Q: What surface of the target does the binder cover?

A: The target is a MOSC domain-containing protein from Gammaproteobacteria. The binder covers a patch of short helices and loops, where histidines and positively charged side chains surround a cluster of hydrophobic ones. All structures and outcomes here come from a structural model and remain unverified by measurement.

Q: Here is the target: MKAKVEAVSANKDHSFTKVNMDVIRVARDHGVEADAHFGTTVQHLHLVKKDPTRPNLRQVHLIALERIHEWNALGHPVRAGSLGENITTSGLDLEHLPAGTKMRFSSGAEILLTGLRKPCHQVDKFSAGLLRLAVCDTKDADVPFRIGVMGVVLAAGEILKGEGIQVVLPPEPHQFMEKV

And here is the starting binder, a 94-residue minibinder: QTEIEREAALDSIIFGLKEAEEYDDREEALEELYENAKGSYPEEVREELKALVESDDPDAFEKMIEIMMEEEGIDNDEEVEELTEKVAEKYKNQ

How do they meet?

A: Mainly through the binder's first two helices. The first lays Phe15 against target Pro119, Leu131, Val135 and Phe145. The second runs from target His44, Leu45 and His46 to target His121. Acidic binder residues pair with target Lys50, Lys118, Lys125, Arg132 and Lys179.

Q: Each step edits the best design so far. What's the predicted binding outcome of p.Asn76Pro?

A: A reduction, so the edit is dropped. Binder position 76 lies in a loop and has no steady target contact as either residue. Elsewhere, binder Ser40 loses its hydrogen bond to target His121. Proline may constrain the loop, but the contacts offer no clear explanation.

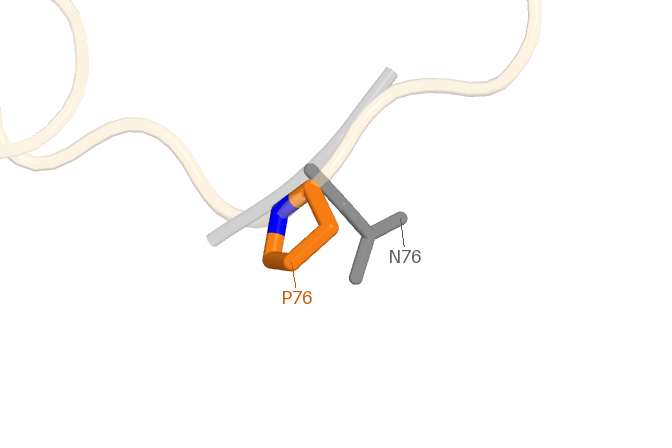
The binder edit p.Asn76Pro, with the old side chain gray and the new one orange; target residues, blue in these close-ups, are too distant to appear. These views use one predicted model apiece and draw its polar contacts as dashes; some don't hold up in repeat predictions, and the text doesn't count them.

Q: True or false: with p.Ser12Val/p.Phe15Trp/p.Glu19Phe/p.Glu32Ala, the binder is predicted to bind less well than the best design so far.

A: True, far less well, with no reliable placement on the target. The edits remove the groups that hydrogen-bonded to target Asp124 and formed salt bridges with target Lys179 and Lys118. Tryptophan may also crowd the hydrophobic cluster. Any of these could contribute.

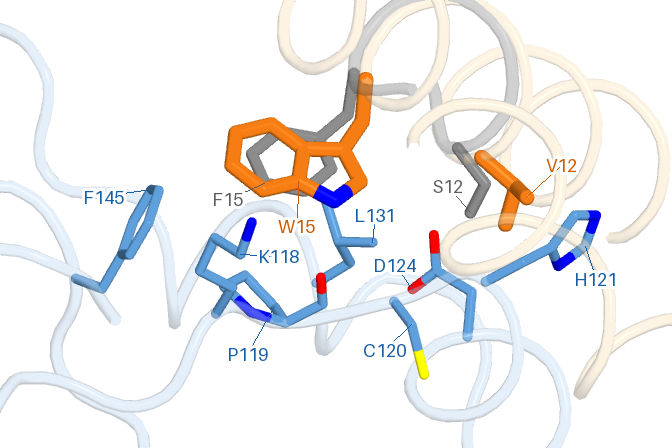
Edits p.Phe15Trp/p.Ser12Val, overlaid on the earlier pose, near target Pro119, His121, Asp124, Leu131 and Phe145.

Q: For predicted binding, is p.Gly39Ser an upgrade or a downgrade?

A: A downgrade. In the second helix, Gly39 made a backbone hydrogen bond to target Gln122, which serine only grazes. Neighboring contacts rearrange, and binder Ser12 loses its bond to target Asp124. This close approach probably suits a residue without a side chain.

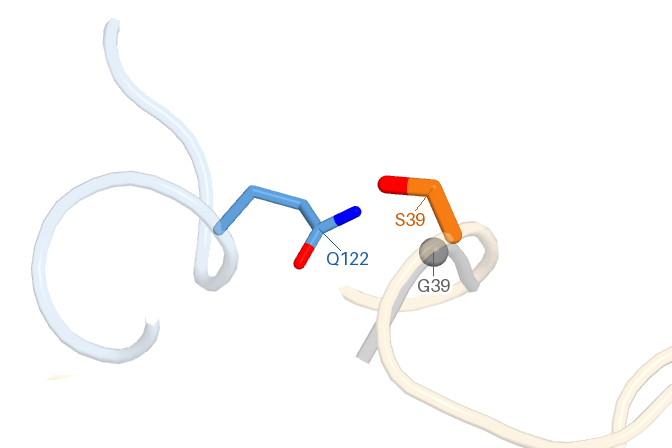
Edit p.Gly39Ser beside target Gln122.

Q: What's the modelled outcome of p.Glu27Leu/p.Glu31Thr?

A: A large reduction, leaving no trustworthy pose. In the second helix, Glu27 hydrogen-bonded to target His46, while Glu31 lay along target His44, Leu45 and His46 and bonded to the backbone of the last two. Threonine is probably too short to do that, though the edits' effects can't be separated.

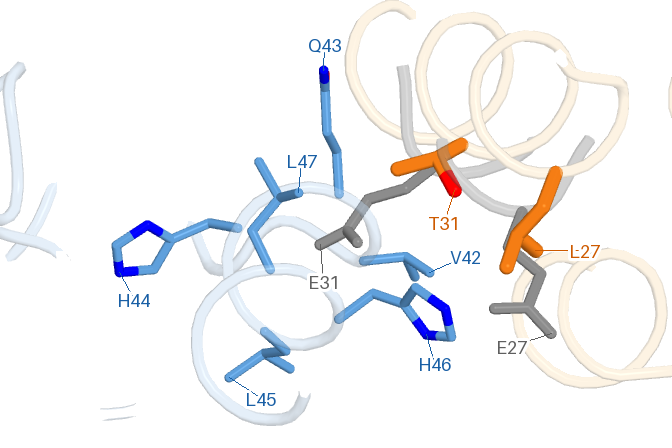
Edits p.Glu31Thr/p.Glu27Leu near target His44, Leu45 and His46.

Q: True or false: p.Glu28Asp/p.Ser40Ala weakens predicted binding.

A: False; it improves it, and both edits are kept. Binder Asp28 retains the salt bridge to target Lys50 and adds contact with target Leu47. Ala40 gives up serine's hydrogen bonds but still rests against target His121 and Lys125, and binder Tyr41 now packs against that histidine too. Snug packing may matter more here than those bonds.

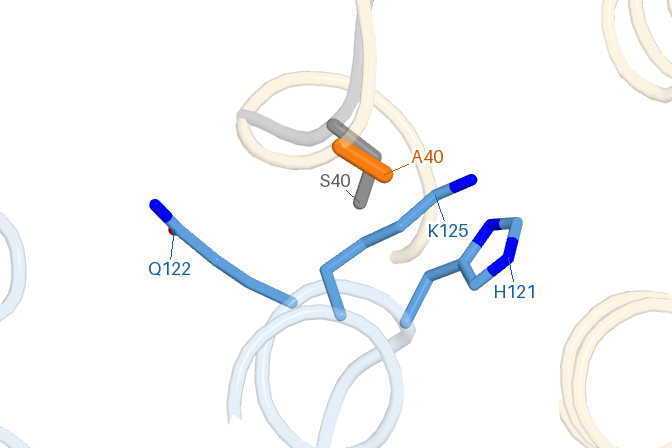
Edit p.Ser40Ala with target His121, Gln122 and Lys125.

Q: Is p.Glu32Asp expected to be an upgrade or a downgrade?

A: An upgrade, and it is carried forward. This second-helix position keeps its salt bridge to target Lys118, and binder Phe15 and Glu19 now contact that lysine as well. The shorter acid may let the first helix settle around it, apparently outweighing contacts that binder Asn36 and Tyr41 lose with target His121.

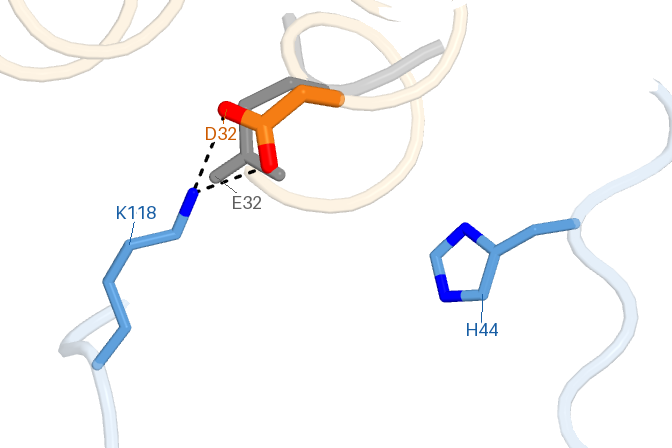
Edit p.Glu32Asp with target His44 and Lys118.

Q: What does p.Ile4Met/p.Ser12Thr/p.Glu27Lys/p.Glu54Leu do to predicted binding?

A: It reduces it sharply, and the binder's placement becomes uncertain. Binder Ile4 only brushed the target, but Ser12 bonded to target His121 and Asp124, Glu27 lay against target His46, and Glu54 against target Leu45. Threonine's extra methyl could crowd its site, and lysine brings positive charge toward a basic surface. No single cause is established.

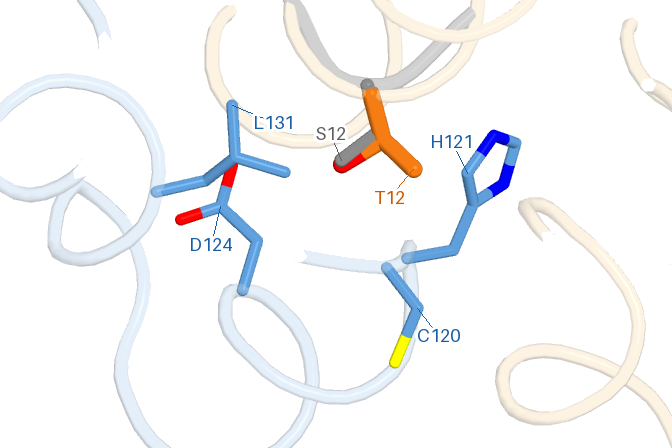
Edit p.Ser12Thr, overlaid on the earlier pose, near target Cys120, His121, Asp124 and Leu131.

Q: True or false: p.Glu27Leu/p.Glu54Lys lowers predicted binding.

A: True, greatly; no dependable pose emerges. These glutamates, in the second and third helices, touched target His46 and Leu45. Neither formed a salt bridge, but replacing them makes the binder less negative, which plausibly suits this lysine-rich surface poorly.

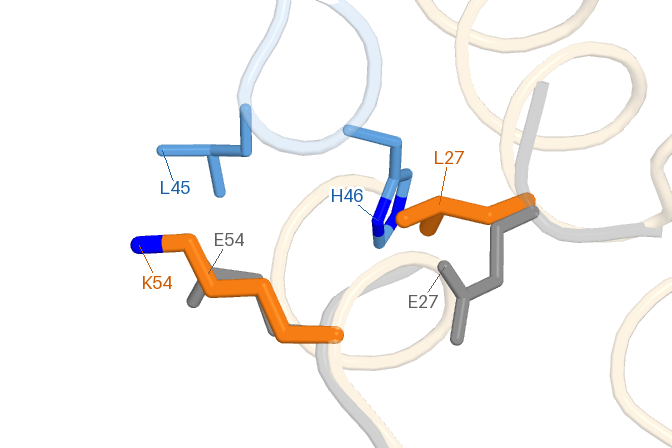
Edits p.Glu27Leu/p.Glu54Lys, overlaid on the earlier pose, beside target Leu45 and His46.

Q: Upgrade or downgrade in the model: p.Glu35Asp?

A: Neither; a sideways move, and it isn't kept. Binder Glu35 skimmed target Gln43 and His44, and aspartate skims target Arg58 instead. Trading one faint contact for another at the same charge seems to matter little.

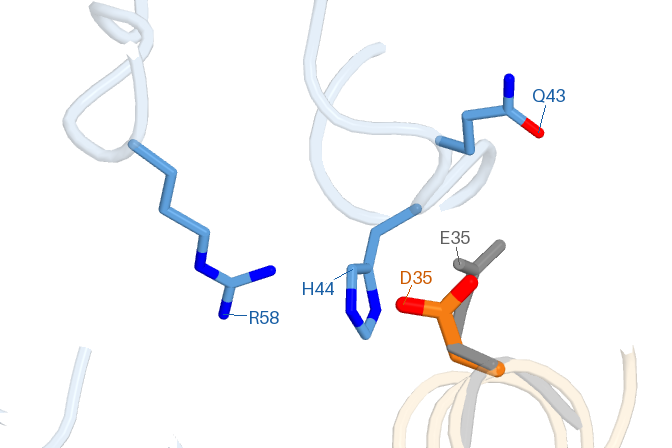
Edit p.Glu35Asp near target Gln43, His44 and Arg58.

Q: What's the predicted outcome of p.Phe15Leu/p.Glu35Arg?

A: A large reduction, without a credible pose. Binder Phe15 touched target Lys118 and the hydrophobic cluster, a span that the smaller leucine may not cover. The charge reversal at binder position 35 could also hurt, with target Arg58 nearby.

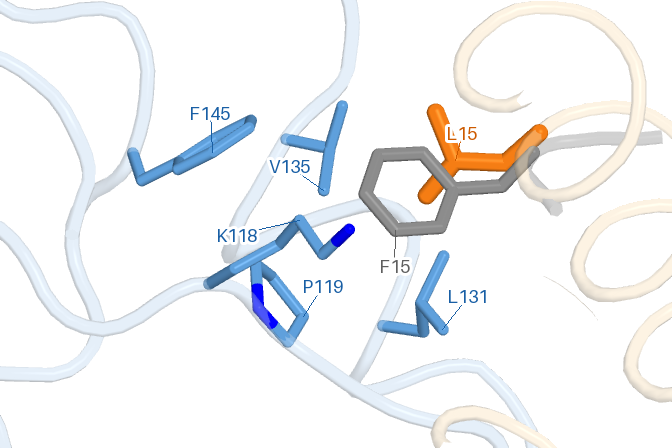
Edit p.Phe15Leu, overlaid on the earlier pose, among target Lys118, Pro119, Leu131, Val135 and Phe145.

Q: True or false: p.Asp11Val/p.Phe15Tyr/p.Glu35Asp/p.Met68Phe is expected to bind less well.

A: True, by a wide margin, and the model can't place it confidently. Binder Val11 cannot keep the salt bridge to target Arg132, Tyr15 brings a hydroxyl to the hydrophobic cluster, and Phe68 adds bulk near target His121. Since p.Glu35Asp was neutral alone, suspicion falls on those three.

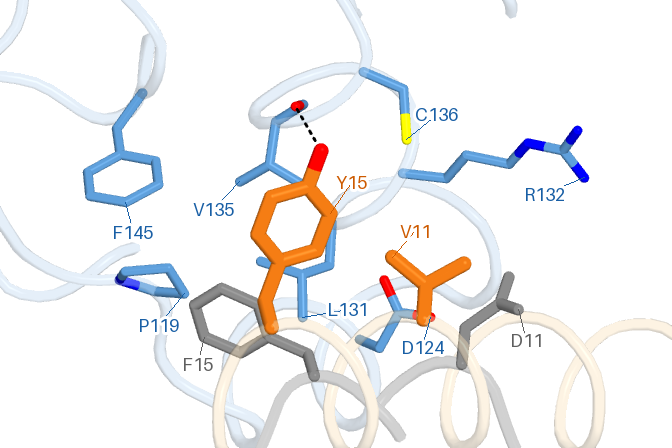
Edits p.Phe15Tyr/p.Asp11Val near target Pro119, Leu131, Arg132, Val135 and Phe145.

Q: Is p.Ala37Leu/p.Ala40Asn a predicted upgrade or downgrade?

A: A steep downgrade, with no convincing pose. Both second-helix alanines sat against target His121, and Ala40 also met target Lys125. Larger side chains probably don't fit so close to the target, though either edit could be responsible.

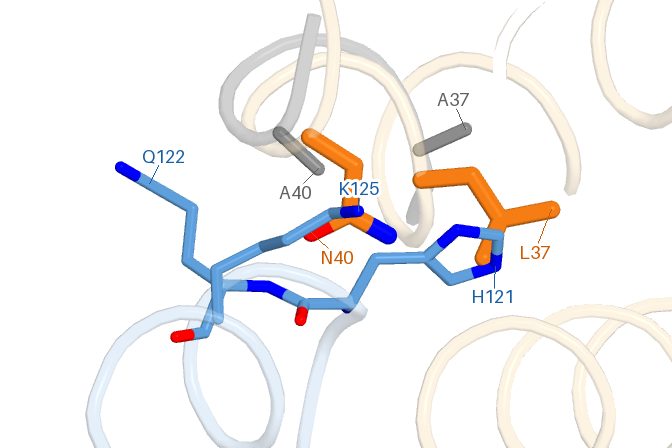
Edits p.Ala40Asn/p.Ala37Leu, overlaid on the earlier pose, by target His121, Gln122 and Lys125.

Q: What's the computed binding outcome of p.Ala9Ser/p.Glu21Leu/p.Asn36Phe/p.Glu72Asp?

A: An improvement, and all four are kept. Binder Asn36 packed only against target Cys120. Phe36 also reaches target Pro119, His121 and Leu131 while preserving the backbone hydrogen bond to His121. Binder Asp72, in the fourth helix, keeps the salt bridge to target Lys125 and adds a hydrogen bond to His121. Binder Ser9 makes only glancing contact, and Leu21 nothing steady. Covering more hydrophobic surface is an attractive explanation, but the phenylalanine's share isn't isolated.

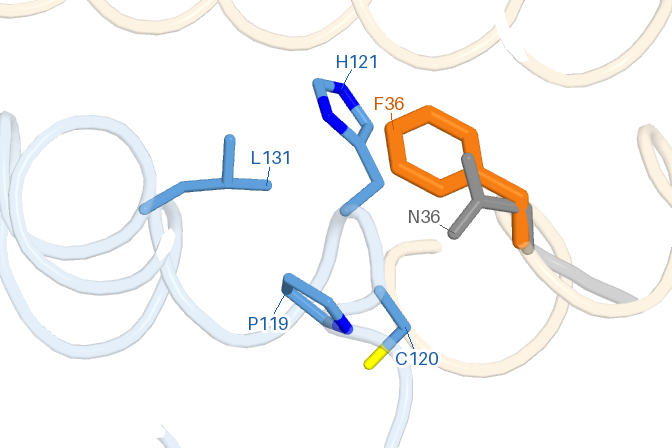
Edit p.Asn36Phe with target Pro119, Cys120, His121 and Leu131.

Q: True or false: p.Ile4Lys/p.Lys86Glu costs predicted binding.

A: False; the variant is expected to bind about as well, and isn't adopted. Neither binder position had a steady target contact. Lys4 now just brushes target Ala128, while Glu86, in the fifth helix, stays uninvolved. Both seem too peripheral to matter much.

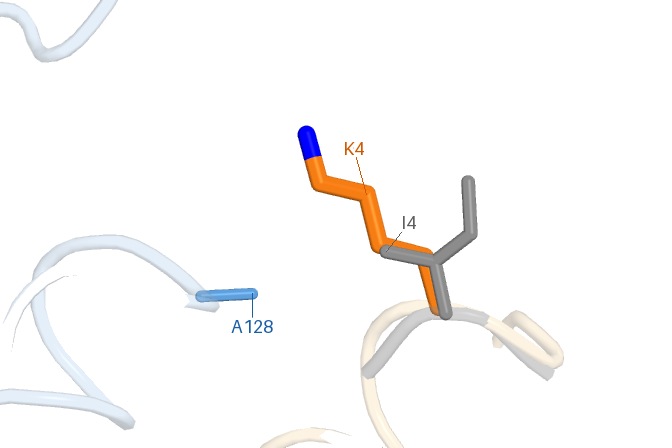
Edit p.Ile4Lys near target Ala128.

Q: In the model, is p.Glu27Arg/p.Glu35Tyr an upgrade or a downgrade?

A: A downgrade. Binder Arg27 still lies against target His46. Tyr35 keeps the contact with target His44 and adds packing and a hydrogen bond at target Gln43. However, binder Asp28 loses its salt bridge to target Lys50. Removing two acids and adding a positive charge may cost more than the new contacts return.

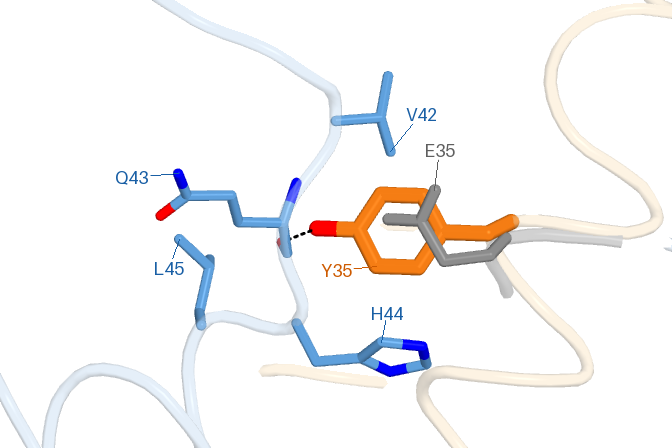
Edit p.Glu35Tyr beside target Val42, Gln43, His44 and Leu45.

Q: What's the predicted outcome of p.Phe15Leu/p.Glu19Arg/p.Glu22Asp/p.Asp32Leu?

A: A large reduction, with no reliable pose. Binder Glu19 paired with target Lys118 and Lys179, Glu22 with Lys179, and Asp32 with Lys118. The edits reverse, shorten and remove those acids, respectively, while shrinking the side chain at the hydrophobic cluster. Several of these changes could contribute.

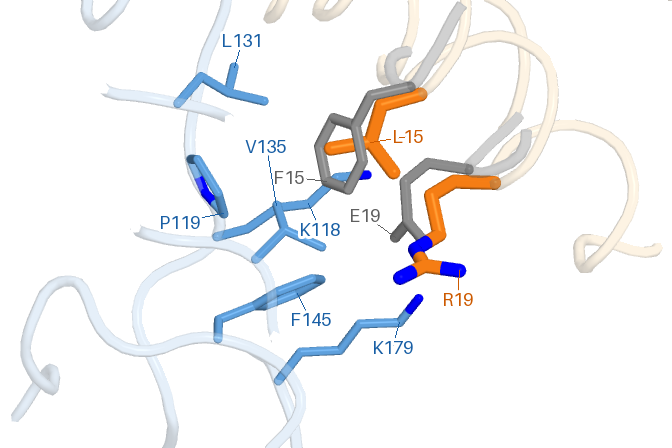
Edits p.Glu19Arg/p.Phe15Leu, overlaid on the earlier pose, near target Lys118, Pro119, Leu131, Phe145 and Lys179.

Q: True or false: p.Arg46Ile leaves the binder with weaker predicted binding.

A: False; it is about equal, so the edit isn't retained. Binder position 46, in the third helix, has no steady target contact before or after. Elsewhere, binder Glu27 gains a salt bridge to target Lys50 and Phe36 loses contact with target Pro119, among shifts that bring no net benefit.

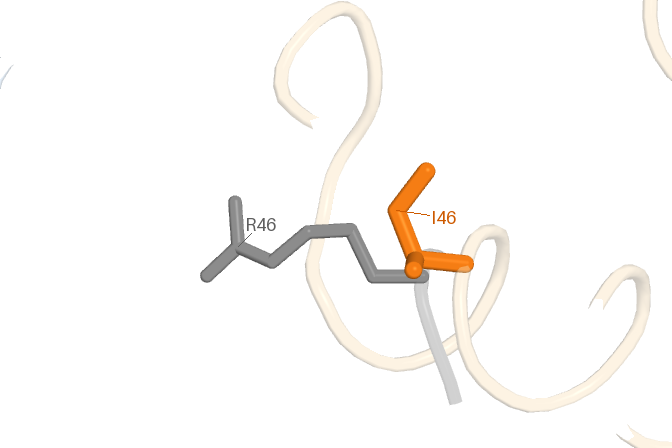
Edit p.Arg46Ile, with no target residue close enough to draw.

Q: Which design comes out best overall?

A: The one carrying p.Ala9Ser/p.Glu21Leu/p.Glu28Asp/p.Glu32Asp/p.Asn36Phe/p.Ser40Ala/p.Glu72Asp. It is predicted to bind far better than the start, with a confidently modelled interface.

Its sequence is: QTEIEREASLDSIIFGLKEALEYDDREDALEDLYEFAKGAYPEEVREELKALVESDDPDAFEKMIEIMMEEDGIDNDEEVEELTEKVAEKYKNQ

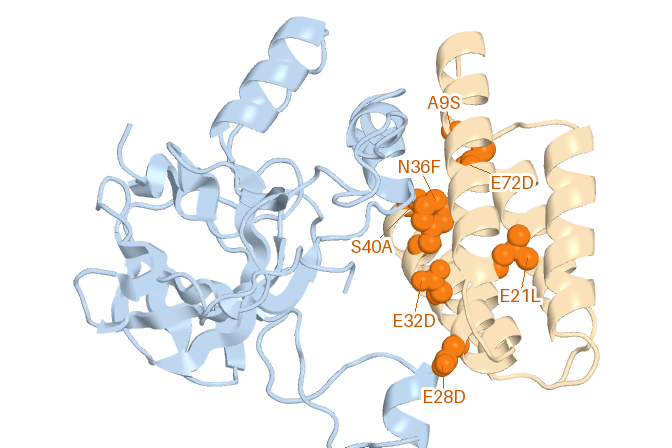
The final complex, with the target pale blue, the binder pale orange and side chains that differ from the start as orange spheres.

Q: What does this target want from a binder?

A: The predictions favor phenylalanines at binder positions 15 and 36, over the cluster around target Pro119 and Leu131. Near target His121 and Gln122, they favor small binder residues: Ser12, Ala37, Gly39 and Ala40.

Around that center, they favor acids: binder Asp11 for target Arg132, Glu19 and Glu22 for target Lys179, Glu19 and Asp32 for target Lys118, Asp28 for target Lys50, and Asp72 for target Lys125. Binder Glu31 supplies hydrogen bonds to the backbone of target Leu45 and His46, with Glu27 and Glu54 alongside.

They disfavor replacing binder Phe15, adding bulk at the close-fitting positions, stripping or reversing interface acids, and proline at binder position 76. Most of these warnings rest on combined edits, so individual blame is uncertain. The best-isolated preferences are aspartate over glutamate at binder position 32 and glycine over serine at 39.